The target is the putative DNA polymerase III delta prime subunit from Fibrobacterota.

Target sequence: MIEYRLNGPASQERIRIRLMAALRENRFPQSILIDGPVGIGKKALAMEIAQALQCTNPSVRPCGNCFGCKMATDTGVTDNWVVPMEAKEASARNAADVSAGSSAKTIQDFKQAYIEEITKNPYRVDIFSAGAVISVELIRTMTASFAMKGDRVRVVIIAEADRMNDSAANAFLKTLEEVPPNTYFILTTSSREKLLQTIRSRCLALHLPPLTDEEVRQEAIRVGGEEFDESTLTDDVIGLAVGSPGMALYYAEHAKNWSPLAVDFIEKSLSQDYTDLFFKLEDSGLEDPAIVNRFLEVLSFLITDLLRQQSGAPLRIPEATGSVNLERYPQVGASALEAALVSVQETMSRIASRRMAAVTCLQNLSLKLFEGYK

Starting minibinder sequence: SDFIETIRLFLSILRDREDESDEELFKRFKDLMKDAGLPKSDEDLERLWRAVKKLARDFDDDDWDDR

Predicted complex (target, then binder):
Amino acid sequence: MIEYRLNGPASQERIRIRLMAALRENRFPQSILIDGPVGIGKKALAMEIAQALQCTNPSVRPCGNCFGCKMATDTGVTDNWVVPMEAKEASARNAADVSAGSSAKTIQDFKQAYIEEITKNPYRVDIFSAGAVISVELIRTMTASFAMKGDRVRVVIIAEADRMNDSAANAFLKTLEEVPPNTYFILTTSSREKLLQTIRSRCLALHLPPLTDEEVRQEAIRVGGEEFDESTLTDDVIGLAVGSPGMALYYAEHAKNWSPLAVDFIEKSLSQDYTDLFFKLEDSGLEDPAIVNRFLEVLSFLITDLLRQQSGAPLRIPEATGSVNLERYPQVGASALEAALVSVQETMSRIASRRMAAVTCLQNLSLKLFEGYK
Amino acid sequence: SDFIETIRLFLSILRDREDESDEELFKRFKDLMKDAGLPKSDEDLERLWRAVKKLARDFDDDDWDDR
């Protein structure tokens, strides 16, 4: 009569009840796939399941105090995880072997640093660079570790499993066909469509739904900790988060600067104050392509809200939207706003192609935005 | 807009004038901005000039052609 306890927000309760029933009935699947939006809590749930599976307490699981629970949460046990890595990180072990007493980092050192970041805040977004992949070498290292382990329960969390390259995915599929005894796999992804269908078909699929605005607020406060300034979780930040606590924490850090800049972007493009806008964009710190695309998402939300405002629909970011004054531009109606959204999307694609500097892409967008209507 | 037309005209000049020095091109840019009644301080014009050169370098004709 083991009592299983998995914690989390009410919107995800049905998934936890299903998982706890499978654990109670000793029929937990050997491979599960947790999918859902960025920052929704996929890694947090995976970590809690891993601890529950490895817990040896006879009464309540996970207990937090037994050897199994301690091993499941030990960031030095890098075999608990497979994570995306850049090519230079994945090849580091050769240099570190020669310099075993030196400050040179090993592949295990890089991996442990990622695990520490995940464990500190499993909702954190953008931990892995765009170039980080799960290579076949990382999968082979994982499978080699199976021979070195005894008879205890093993759980491997494969973070952002859609980042497996073709070689890695095929190697992992072979492992799924012959799963070692006492071994469980938990895959997480924000892009399940990028994961091989043959892998998906061998996993029990669990989709984490977005949270309510109230739940996002509560989870962001809980995860942000004692030092977190709750006043940064404005209605607009919650709206930008789209049901994701991790995205709420991300925008809580940036919206103070980005929402006024997005408003200014629209207004100065319409008033044709391009010199001032060009300089503000240069001074904004928006240089990293990934960060610039996050800003362009804010701009997209704002333009979409201007459309909603014209039709009387509820607004996603009412404070920023209320700051935009289009009274002097009656020609900016639905057609103009829809064209503006297309321009933003085209700019995001150009940034992704990496042909030009992200700031230059923003400056170009400011010239083209509302073209034909200003 | 006078700004957009000025930039478009200047980008056309840059594509056609391979033999002019950067200094000569900047002078033409200043004259075009002055004729359009746009930013006047030399510091602002130099800063804007650097941004416009990046636009010219990073975009092809398809991005700036009129329909």

All structures and binding effects described here come from computation rather than experiment.

The first candidate carries L48→M and D63→L, both in binder helix 3. L48 rests against target F278, while D63 forms a salt bridge with target R350 and a backbone hydrogen bond with K368. The candidate matches the starting design in silico, and the start remains the reference. M48 reaches target T275 and F279 as well as F278, whereas L63 only grazes the former partners of D63. Wider packing may offset the lost polar contacts.

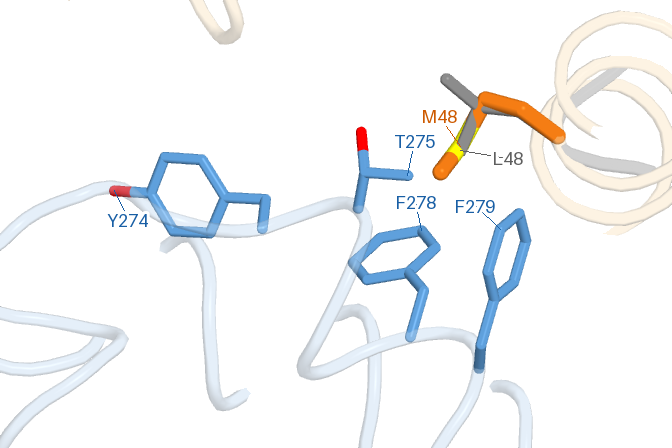
L48→M beside target Y274, T275, F278 and F279, with the old side chain gray, the new one orange and target residues blue. Dashes in these pictures mark polar contacts in a single prediction; only those that persist from model to model count as bonds in the text.

The next candidate combines D44→T and K54→N in helix 3, where D44 lies against target F279 and K54 brushes T360. Computed performance is essentially unchanged, and neither substitution is kept. T44 retains the F279 contact and N54 settles against T360, while binder R67 comes near the like-charged target K368. Small polar side chains appear tolerable at both positions.

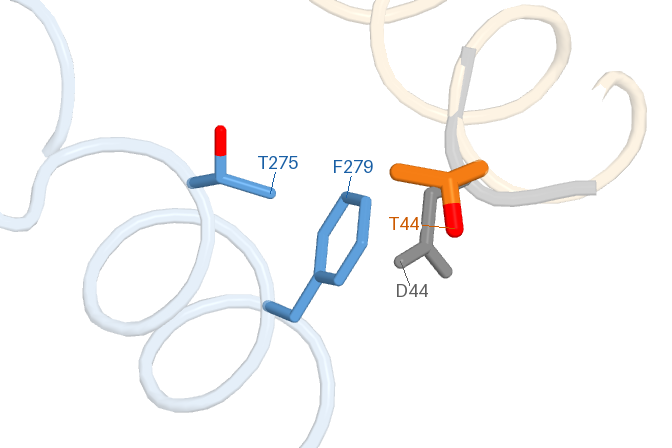
D44→T with target T275 and F279.

F3→S and R47→W alter helices 1 and 3. F3 contacts target Y274 and L367. R47 lies along target F279, hydrogen-bonds to its backbone and forms salt bridges with E282 and D283. This candidate underperforms the reference by a wide margin in silico and yields no reliable bound structure. Losing an aromatic contact and a charge complementary to the acidic pair could explain this, but the two effects cannot be separated.

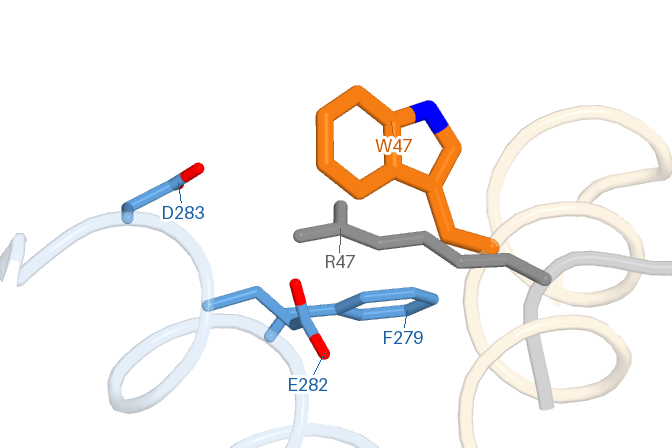
R47→W with target F279, E282 and D283.

In helix 3, A51→Q and F59→Y replace an alanine touching target F278 and a ring seated among target R350, M356, T360, C361 and N364. In silico, the pair strongly underperforms. Q51 contacts F278, F279 and E282 and hydrogen-bonds to E282 and Q363, while Y59 loses T360 and C361. Binder D58 gains a hydrogen bond to T360. The new bonds may not repay the cost of burying polar groups where nonpolar side chains sat.

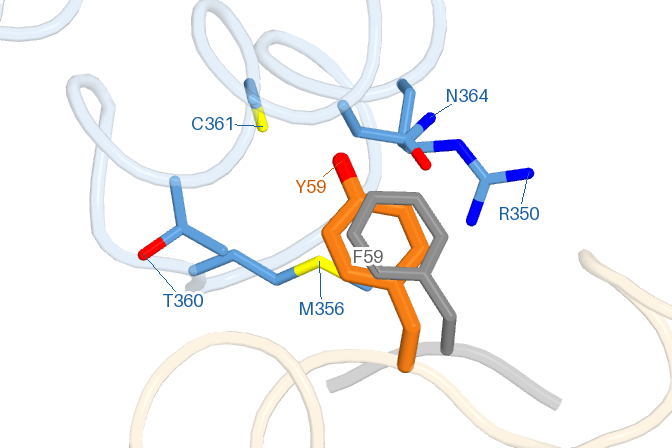
F59→Y among target R350, M356, T360, C361 and N364.

Another candidate introduces D44→W and K54→H, changing the aspartate against target F279 and the lysine near T360. It underperforms severely in silico, and its placement on the target is uncertain. Because threonine and asparagine are tolerated together here, the bulkier rings may fit poorly, although neither substitution is tested alone.

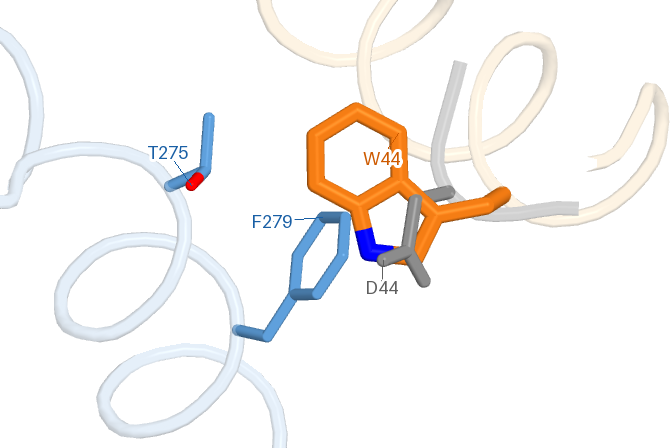
D44→W with target T275 and F279.

L55→M and D60→Q both fall in helix 3. L55 sits against target F278, T360 and N364, and D60 has no consistent partner on the target. The candidate outperforms the reference in silico and replaces it, so both substitutions carry forward. M55 touches the same residues as the leucine, and Q60 stays off the interface. Binder D58 gains packing and a hydrogen bond with T360, while binder S1, A51 and F59 lose their packing against target Q272, F278 and R350, respectively. Flexible methionine may let the helix seat more comfortably, but removing a charge from the binder's acidic tail could also contribute.

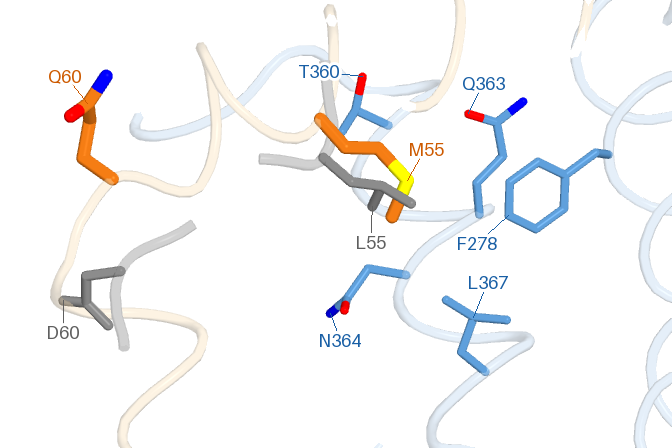
L55→M and D60→Q, shown with target F278, T360, Q363, N364 and L367.

On this background, A51→I and D61→E modify helix 3. A51 now only skims target F278, E282 and Q363, and D61 makes no stable target contact. The result outperforms in silico and becomes the reference, with both substitutions retained. I51 packs against F278, F279 and E282, while E61 just reaches target R354. Isoleucine probably fills space that alanine leaves open. Glutamine reached the same residues in an unfavorable candidate, which suggests that nonpolar character matters alongside size, although each came with a second substitution.

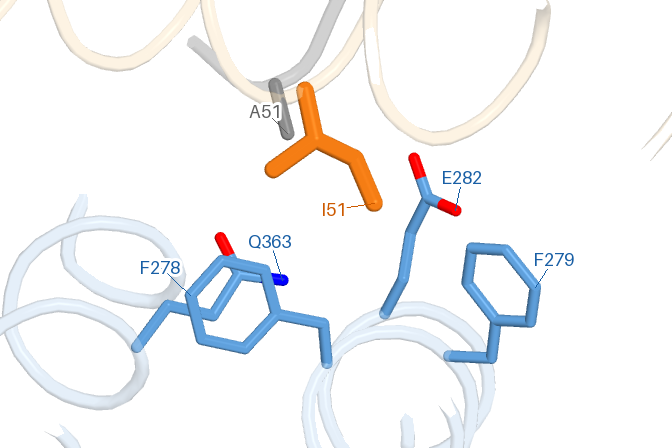
A51→I with target F278, F279, E282 and Q363.

The substitutions L48→N and M55→I replace a leucine now lying against target T275 and F279 and the methionine against F278, T360 and N364. The candidate greatly underperforms the reference in silico, leaving no dependable model of the complex. Asparagine may be too polar for a site that accepts leucine or methionine, and β-branched isoleucine may fit position 55 less well than either of those residues.

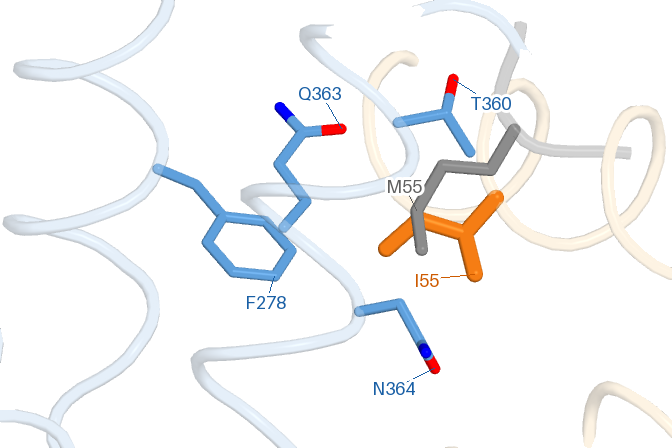
M55→I with target F278, T360, Q363 and N364.

Near the end of helix 3, F59→L is paired with D62→Q. F59 contacts target M356, T360, C361 and N364, and D62 forms salt bridges with target R350 and R354. The candidate is level with the reference in silico and is not adopted. L59 keeps only T360, while Q62 touches M356 and makes a backbone hydrogen bond with R354. Binder L48 and K54 lose packing, but binder W64 gains contact with R350 and C361, possibly compensating for the smaller residue at 59.

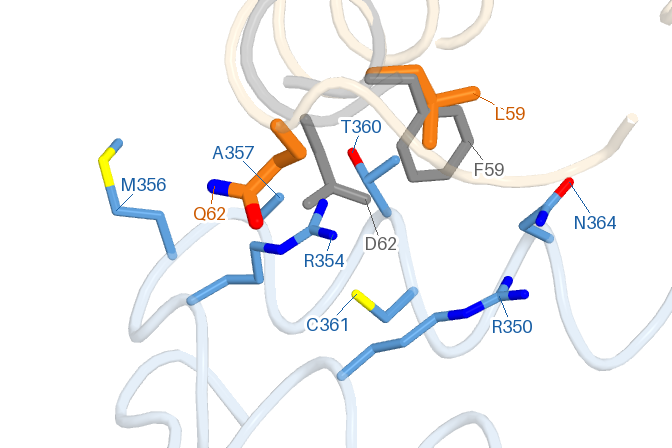
F59→L and D62→Q with target R350, R354, M356, A357, T360, C361 and N364.

D44→L and F59→M change the aspartate beside target F279 and the ring against M356, T360, C361 and N364. Together they underperform in silico. L44 keeps F279, but M59 loses M356 and C361, and binder F3 loses target F278. Binder W64 again picks up R350 and C361. Since leucine at 59 gives up more packing with no net penalty in its candidate, these contacts do not fully explain the decline.

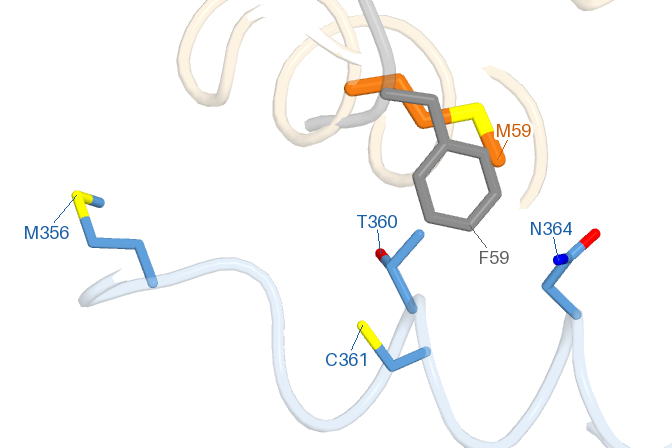
F59→M with target M356, T360, C361 and N364.

D58→M and D62→Q remove two acidic groups from helix 3, one hydrogen-bonded to target T360 and the other paired with R350 and R354. Performance in silico is comparable, so the reference stands. M58 lies against target M356, T360 and C361, Q62 against R354 and M356, and binder K54 gains a salt bridge with target E282. These gains appear to balance the lost polar interactions.

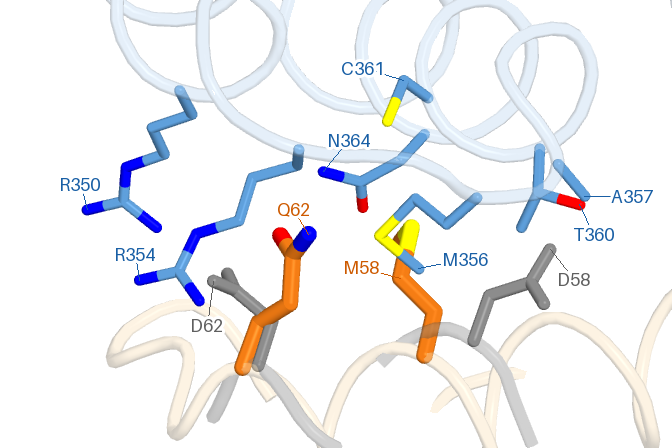
D58→M and D62→Q with target R350, R354, M356, A357, T360, C361 and N364.

Tyrosine enters helices 1 and 3 through F3→Y and D62→Y. In the reference, F3 nestles against target Y274, F278 and L367, and D62 pairs with R350 and R354. This candidate underperforms in silico. Y3 keeps Y274 and hydrogen-bonds to target T275 but leaves F278 and L367, while Y62 finds no lasting partner. Binder I4 and L48 also lose packing. The hydroxyl at 3 may draw the ring from its hydrophobic site, and Y62, unlike glutamine, offers no apparent replacement for the salt bridges.

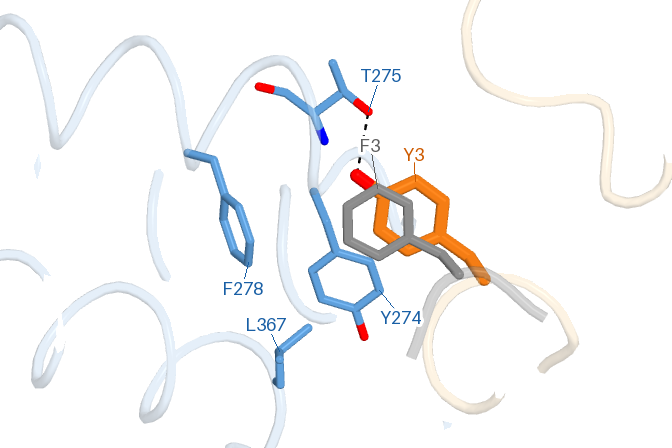
F3→Y with target Y274, T275, F278 and L367.

R47→E and L48→Q alter neighbors in helix 3. R47 contacts target F279 and pairs with E282 and D283, and L48 touches T275 and F279. The candidate heavily underperforms in silico, and no bound arrangement is predicted with confidence. Glutamate would likely repel the acidic pair, and glutamine would put an amide at a packing site. Either could be responsible.

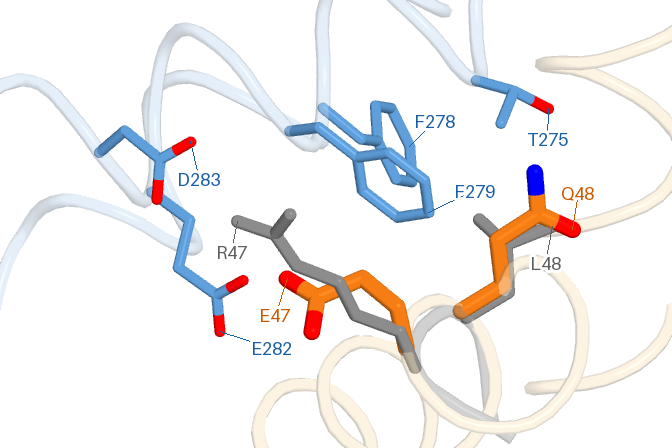
R47→E and L48→Q, overlaid on the reference pose, with target T275, F278, F279, E282 and D283.

The best design overall carries A51→I, L55→M, D60→Q and D61→E. It outperforms the start in silico, and its interface is predicted with confidence.

Final sequence: SDFIETIRLFLSILRDREDESDEELFKRFKDLMKDAGLPKSDEDLERLWRIVKKMARDFQEDDWDDR

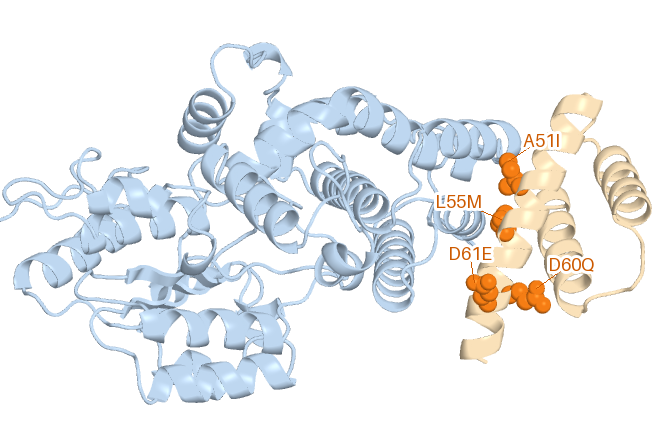
The final complex, with the target pale blue, the binder pale orange and the side chains that differ from the start as orange spheres.

The predictions favor a binder that presents a nonpolar helical face to target F278, F279, T360 and N364, with leucine or methionine at 48, isoleucine at 51 and methionine at 55. Binder F59 extends this face to target M356 and C361, although leucine is tolerated alongside Q62. From helix 1, F3, I4 and I7 together cover target Y274 and L367. Complementary charges border this core: binder R47 meets target E282 and D283, and binder D62, D63 and D66 meet the basic patch of R350 and R354. The charges at 62 and 63 appear replaceable when other contacts compensate.

Because every substitution is tested in a pair, the cautions are inferences. The predictions disfavor polar groups at binder positions 3, 48 and 51, loss of the positive charge at 47, bulky rings at 44 and 54, β-branching at 55 and tyrosine at 59 or 62. Added hydrogen bonds alone do not ensure better predicted binding.